A helical minibinder against bacterial ribosomal protein bL12

The starting design is an 80-residue minibinder that lays its first two helices across a mostly helical patch of bacterial large ribosomal subunit protein bL12. Nothing here was measured: structures and binding effects alike are computational predictions.

Target sequence: MSKVESILKELKDLTLVEASELVKAIEEEFDVSAVAAPVAMAAGPVAGGETAVVEEKSEFTVKVTEVPADKKIAVIKAVKNILNIGLAEAKSKVESAPFVVAENVKKEDAEQYKTDLSGAGATVAME

Starting design: SEAERELRRQQAMIFELIDLAKNPEEFEEEIEEPMDVYEVLKGKVERGEEFSEEDKRKLAENGRRMVELREKIIERLRSQ

Computed backbone of the complex, before any changes:
């Protein structure tokens, strides 16, 4: 078992307080060396990627696959707010379903878009 | 029901308003207001809730506002 695997196993057992302290320690170490350090911490040891051969995707595409006819207005409004576009353009996109809402976005953003769109009544895929 | 028929009519009118408003910024807030009212009342019907007298008043008023807004947009387009 490599040192990396042993460290990842122990990271999984950490409480929130211990995880916070580890984050601070890493920031101090890398702040001495680099200006923009936090990206590696978010992608590496905290995510627990070494615990499985499955690697978590970092970018997602959100696609609306179906919009029920009686939900179109709610979905139009959701699309308008997500894409910050006009009502006419949002209506055109919803009527052209299936369509891509966002490409190559972070997991948090993709989950928020999926929640908003499916809450409005759309069938949503996150790829 | 009468409420469901009126809501379907208002859905169709909202789509017409969006199509008429070629400049989305010019009328967007005025179109969004009746969209919001429609969504609230549509939600009540979908949940099987009965309309209060206030809900019935809101539905009728929303219909009138959309007719007036349609006329306003058409007049603006005619003047351009």
């Amino acid at each position: 078992m490599s040192k990396v695997e042993s460290i990842l196993k122990e990271l999984k057992d950490l409480t929130l307080v211990e995880a916070s302290e580890l984050v601070k320690a890493i920031e101090e170490e890398f702040d001495v060396s680099a200006v923009a350090a936090p990206v590696a911490m978010a992608a590496g040891p905290v995510a627990g990627g070494e615990t499985a051969v499955v690697e978590e995707k970092s970018e997602f595409t959100v696609k609306v696959t179906e919009v029920p006819a009686d939900k179109k207005i709610a979905v139009i409004k959701a699309v308008k707010n997500i894409l910050n576009i006009g009502l006419a353009e949002a209506k055109s996109k919803v009527e052209s379903a299936p369509f891509v809402v966002a490409e190559n976005v972070k997991k948090e953003d993709a989950e928020q878009y999926k929640t908003d769109l499916s809450g409005a009544g759309a069938t949503v895929a996150m790829e | 029901s009468e409420a469901e028929r009126e809501l379907r009519r208002q859905q169709a009118m909202i789509f017409e308003l969006i199509d008429l408003a070629k400049n989305p910024e010019e009328f967007e807030e005025e179109i969004e207001e009746p969209m919001d009212v429609y969504e609230v009342l549509k939600g009540k019907v979908e949940r099987g809730e009965e309309f209060s007298e206030e809900d019935k008043r809101k539905l009728a008023e929303n219909g009138r506002r959309m007719v007036e807004l349609r006329e306003k947009i058409i007049e603006r387009l005619r003047s351009q």

Binder Gln11, Ile14, Phe15, Tyr38 and Glu39 gather around target Ile73, while binder Ile18, Glu28, Ile31 and Met35 meet target Leu87. Around these hydrophobic side chains, the target's Lys71, Lys77, Lys80 and Lys91 form salt bridges with acidic binder residues. Every swap is made in the binder, on the best design so far, which I call the working design.

Trial 1 swaps Glu46 to Arg in helix 2, and the ranking is about the same. The glutamate pairs with target Lys71 but sits near target Asp70. Arginine bonds with Asp70 and meets a like charge in Lys71, apparently trading one mix of attraction and repulsion for another. Glu46 stays.

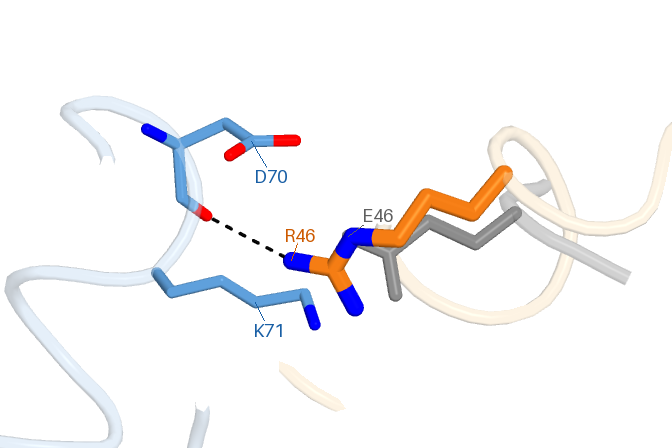
Glu46 to Arg beside target Asp70 and Lys71, with the old side chain gray, the new one orange and target residues blue. In every panel, a dashed line is a polar contact in that particular model; the text follows the consensus of the predictions, so the two can differ.

Trial 2 combines Phe15 to Trp in helix 1 with Met35 to Phe in helix 2, and predicted affinity is far lower. Tryptophan reaches target Glu95 but loses Ile73, while Phe35 touches target Ile73 as well as Leu87. Binder Glu28 no longer rests against Leu87. The larger rings may crowd the interface, though neither can be blamed alone.

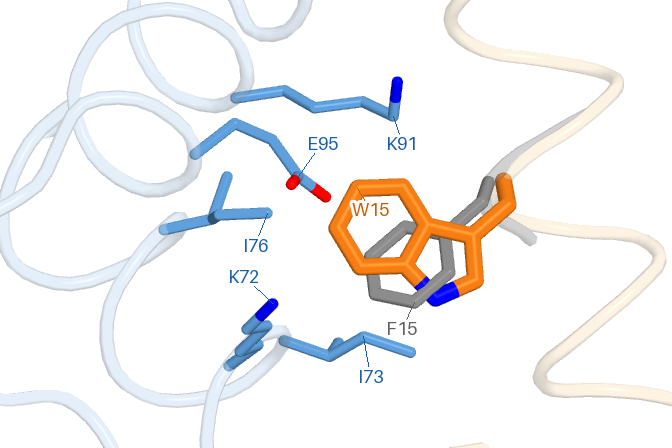
Phe15 to Trp, with target Lys72, Ile73, Ile76, Lys91 and Glu95.

Trial 3 makes Gln11 to Met in helix 1 and Glu32 to Leu in helix 2, and the design ranks higher. Methionine gives up a hydrogen bond to the backbone of target Ala69 but stays against Ile73. Leucine exchanges a salt bridge to target Lys80 for packing against Lys80 and Leu87. Better hydrophobic cover plausibly outweighs the lost polar bonds, and both swaps enter the working design.

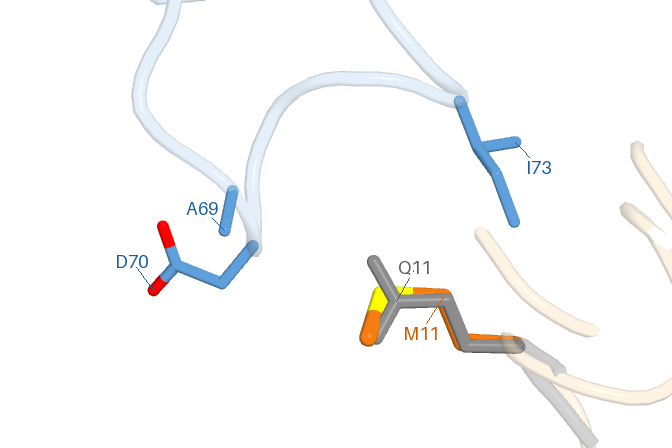
Gln11 to Met, with target Ala69, Asp70 and Ile73.

In trial 4, Ile18 to Ala in helix 1 and Lys42 to Asn in helix 2 are together expected to hurt badly. Isoleucine spans target Leu87, Ala88 and Lys91, whereas alanine reaches only Leu87. Asparagine all but leaves target Asp70, and binder Leu32 loses Leu87. Shortening both side chains probably leaves gaps, and the pair is dropped.

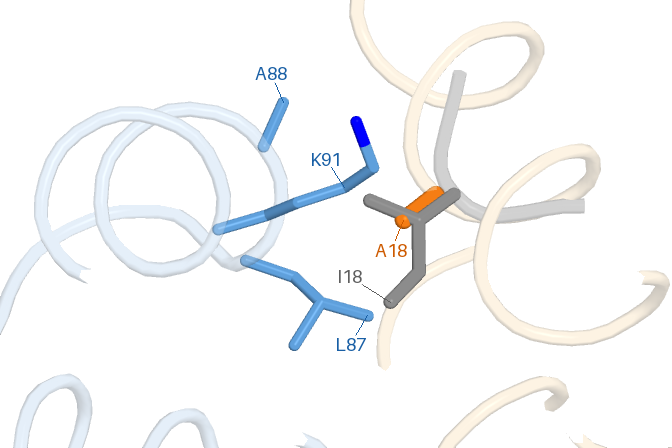
Ile18 to Ala, with target Leu87, Ala88 and Lys91.

Trial 5 pairs Phe15 to Val with Glu28 to Ser in helix 2, giving a design much less likely to bind, by the model. Phenylalanine lies against target Lys72, Ile73, Ile76 and Lys91, and valine keeps only Lys91. Serine seems too short to replace the glutamate's salt bridge to target Lys80 or its hydrogen bond to the Leu87 backbone. Either swap could account for the fall.

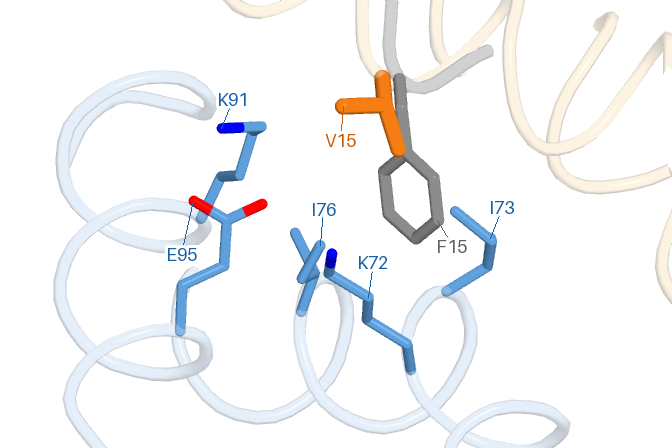
Phe15 to Val, with target Lys72, Ile73, Ile76, Lys91 and Glu95.

Trial 6, Met11 to Arg with Leu32 to Tyr, ranks far lower. The contacts do not explain this: arginine still meets target Ile73, and tyrosine keeps target Lys80 and Leu87 while adding Lys77 and a hydrogen bond to Lys80. A positive charge or a bulky polar ring may be costly to accommodate on this lysine-rich surface.

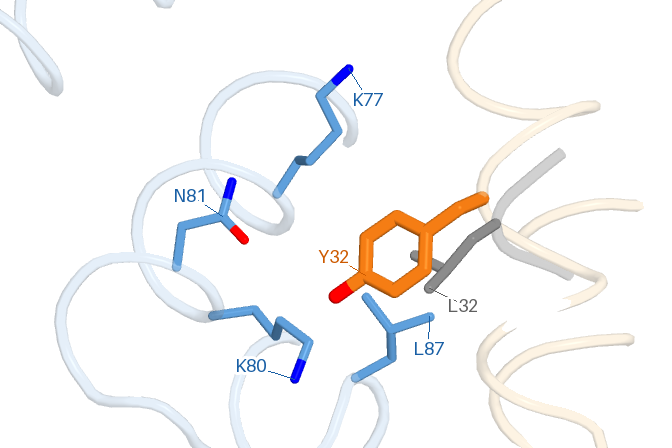
Leu32 to Tyr, with target Lys77, Lys80, Asn81 and Leu87.

Trial 7 changes only Phe15 to Leu, which is expected to enhance affinity. Leucine lets go of target Ile76 but holds Lys72, Ile73 and Lys91. The earlier tryptophan and valine variants both lost Ile73 from this position, so I suspect leucine has enough reach and fits more easily than a ring. Leu15 is carried forward.

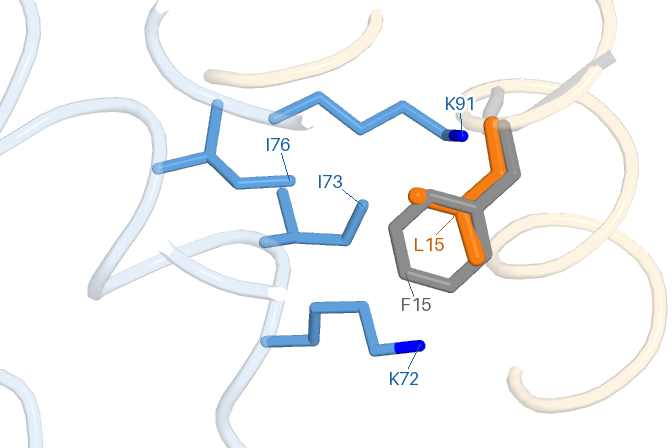
Phe15 to Leu, with target Lys72, Ile73, Ile76 and Lys91.

Trial 8 brings Glu33 to Arg, Asp36 to Ala and Glu39 to Ile into helix 2, and the model finds binding much less likely. The variant cannot be placed reliably on the target, so its contacts are unknown. Beforehand, Glu33 has no stable partner on the target, Asp36 pairs with target Lys77, and Glu39 hydrogen bonds to the backbone of target Ala74. Removing three acids and adding a base may weaken attraction to the target's lysines.

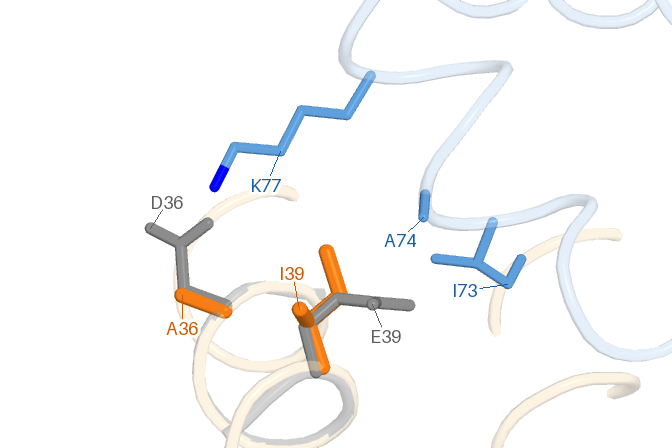
Glu39 to Ile and Asp36 to Ala, with the variant overlaid on the earlier design's pose beside target Ile73, Ala74 and Lys77.

Trial 9 takes Lys42 to Asn alone, and predicted affinity is lower. In the working design this lysine now forms a salt bridge with target Asp70, which the shorter, neutral asparagine only grazes. Losing the charge pair is the likeliest cause, and Lys42 stays.

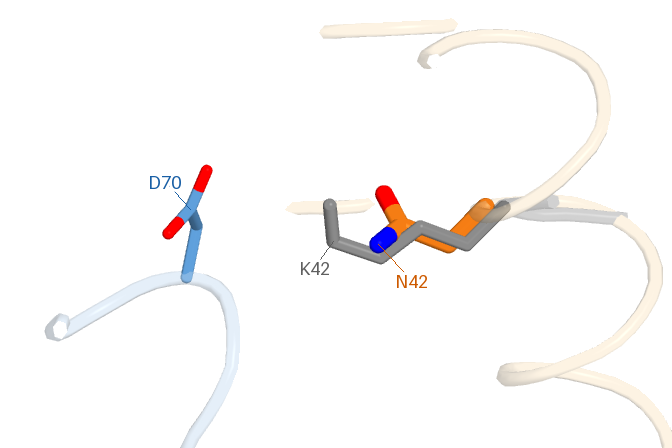
Lys42 to Asn, with target Asp70.

Trial 10 joins Leu32 to Glu with Lys42 to Asn, a pair expected to reduce affinity sharply. The bridge to target Asp70 goes again, and Glu32 regains its salt bridge to target Lys80 at the expense of leucine's packing against Lys80 and Leu87. Since the fall exceeds that for Asn42 alone, hydrophobic contact appears to be worth more than a charge pair at position 32.

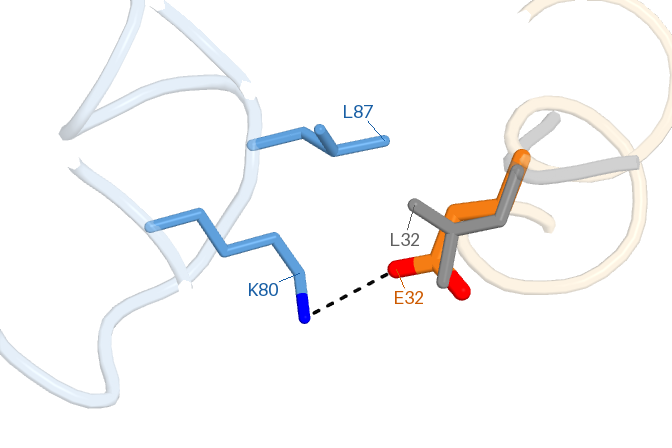
Leu32 to Glu, with target Lys80 and Leu87.

With Lys42 to Asn and Glu46 to Ser, trial 11 ranks lower. Asparagine finds a hydrogen bond to the backbone of target Asp70, serine hardly reaches target Lys71, and binder Glu39 gains a bridge to target Lys77. The new bonds seem not to replace the lost salt bridges. The result resembles Asn42 alone, so it shows no clear extra cost from serine.

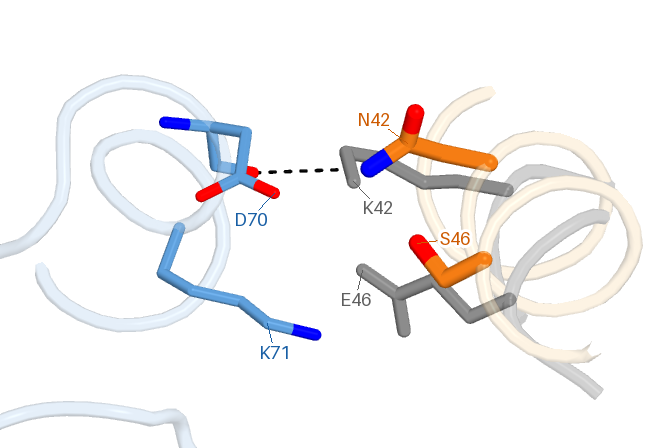
Lys42 to Asn and Glu46 to Ser, with target Asp70 and Lys71.

Trial 12 tries Glu28 to Tyr and Lys42 to Gln, and predicted affinity is much lower. Tyrosine lies against target Lys80 and Leu87 without the glutamate's salt bridge or backbone hydrogen bond, and glutamine loses the bridge to target Asp70. New contacts from binder Met35 and Glu39 to target Lys77 apparently fail to compensate.

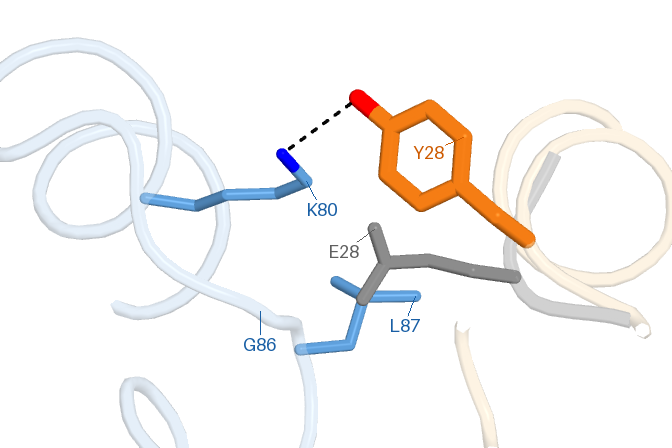
Glu28 to Tyr, with target Lys80, Gly86 and Leu87.

Trial 13 is the single swap Glu28 to Ile, and it is expected to hurt greatly. Isoleucine still touches target Leu87 but cannot hydrogen bond to its backbone or pair with Lys80, and the contact with target Gly86 in the adjoining loop disappears. Binder Leu32 also comes away from Lys80. This points to the carboxylate as an anchor, consistent with the serine and tyrosine variants.

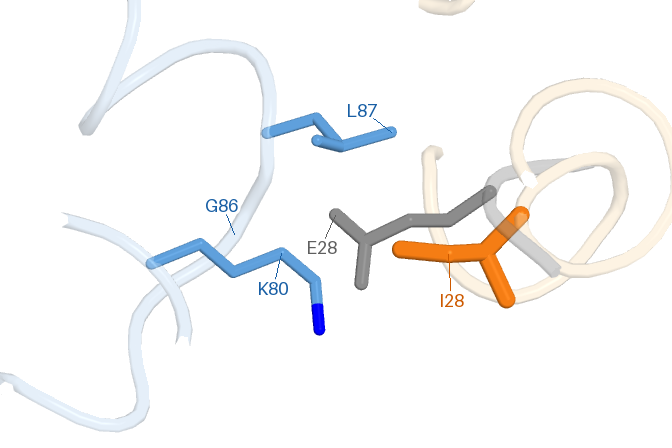
Glu28 to Ile, with target Lys80, Gly86 and Leu87.

Trial 14 combines Lys22 to Ala in a loop with Pro34 to Val and Glu39 to Ile in helix 2, and the result is more likely to bind, by the model. Alanine largely withdraws from target Ala88. Position 34 makes no lasting target contact either way, though replacing proline may steady the helix. Isoleucine loses the backbone hydrogen bond to target Ala74 but lies across Ile73, Ala74 and Lys77, and binder Met35 also gains Lys77. No swap earns the credit alone, especially as Ile39 was also part of trial 8. All three join the working design.

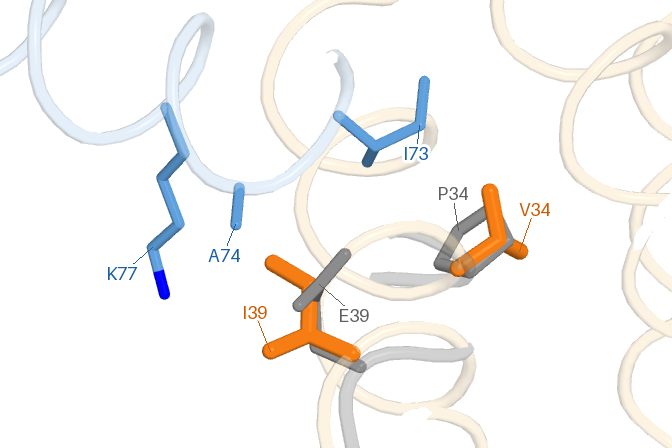
Glu39 to Ile and Pro34 to Val, with target Ile73, Ala74 and Lys77.

In trial 15, Pro24 to Phe leaves predicted affinity essentially unchanged. Neither residue makes a steady target contact from this loop position, so the ring presumably has nothing to add. Pro24 remains.

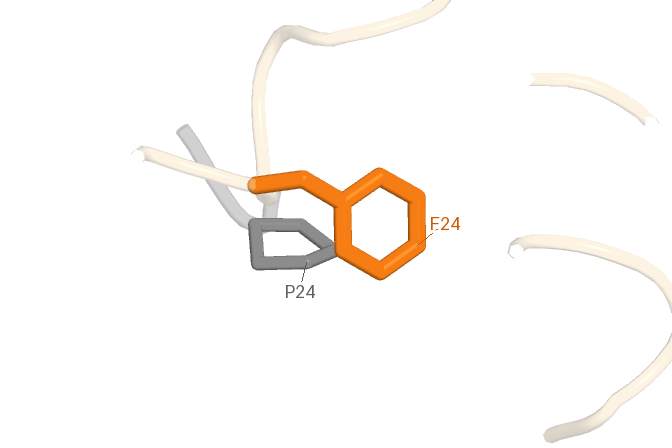
Pro24 to Phe, with no target residue near enough to draw.

Trial 16 swaps Ile18 to Asp and ranks far lower. Aspartate makes a salt bridge with target Lys91 but abandons Leu87 and Ala88, and binder Glu28 loses its bridge to target Lys80. As the alanine variant also suggested, this position seems to need hydrophobic bulk, and Ile18 stays.

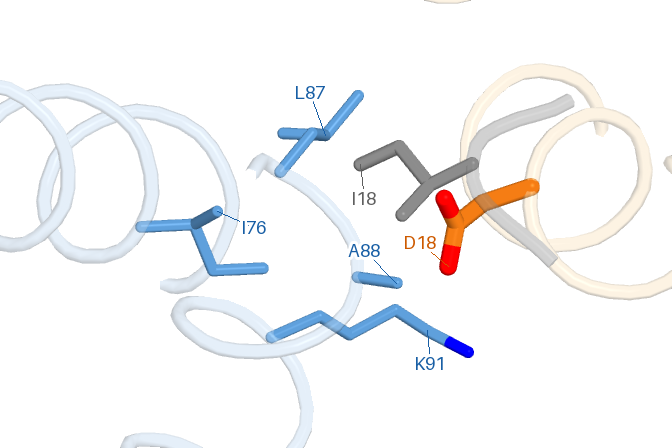
Ile18 to Asp, with target Ile76, Leu87, Ala88 and Lys91.

Trial 17 changes the binder's own Lys72 to Arg in helix 3, and the ranking scarcely moves. The charge is conserved and neither side chain engages the target consistently, which probably explains the indifference. The swap is not kept.

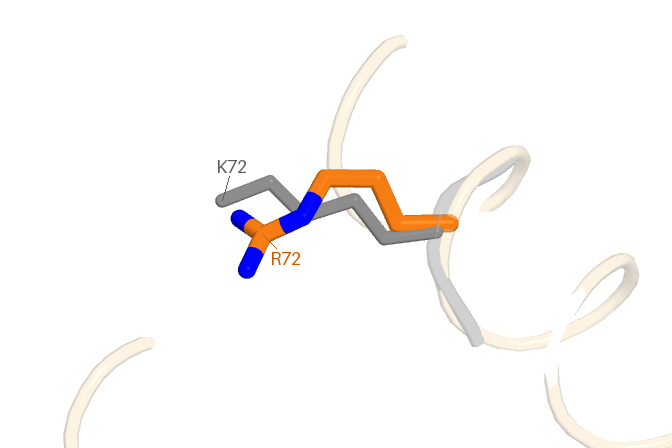
Binder Lys72 to Arg, with no target residue near enough to draw.

The best design overall comes from trial 14 and carries Gln11 to Met, Phe15 to Leu, Lys22 to Ala, Glu32 to Leu, Pro34 to Val and Glu39 to Ile. It ranks far higher than the start, and its interface is predicted with confidence.

Final design: SEAERELRRQMAMILELIDLAANPEEFEEEILEVMDVYIVLKGKVERGEEFSEEDKRKLAENGRRMVELREKIIERLRSQ

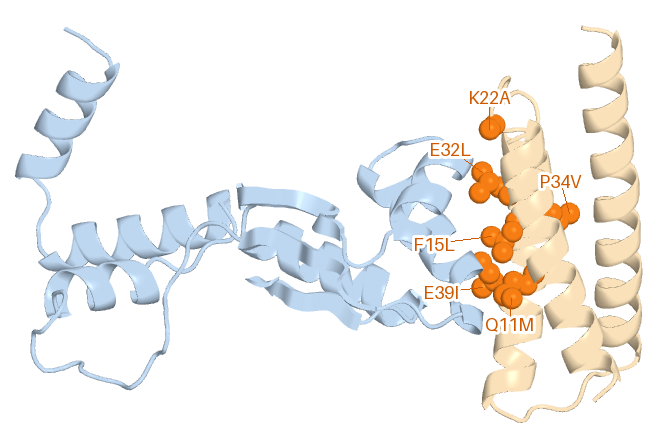
The whole final complex, with the target pale blue, the binder pale orange and side chains that differ from the start as orange spheres.

For this target, the predictions favor hydrophobic cover over Ile73 and Leu87. Binder Met11, Ile14, Leu15, Tyr38 and Ile39 surround the former, Ile18, Ile31 and Leu32 cover the latter, and Met35 spans both. The case for medium-sized aliphatic side chains is clearest at binder positions 15, 18 and 32, while Met11, Ile39 and the removal of the helix proline are supported only in combinations.

Around that core, the predictions favor complementary charges, above all binder Glu28 against target Lys80 and the Leu87 backbone, followed by binder Lys42 against target Asp70. Binder Asp19 and Asp36 pair with target Lys91 and Lys77, although neither is tested alone. The changes to avoid are replacing Glu28, neutralizing Lys42 and trading hydrophobic contact for a salt bridge at position 18 or 32. On the less direct evidence of combined swaps, it also seems best to avoid bulkier rings or very short side chains in the core, and to avoid stripping several acids from helix 2 at once.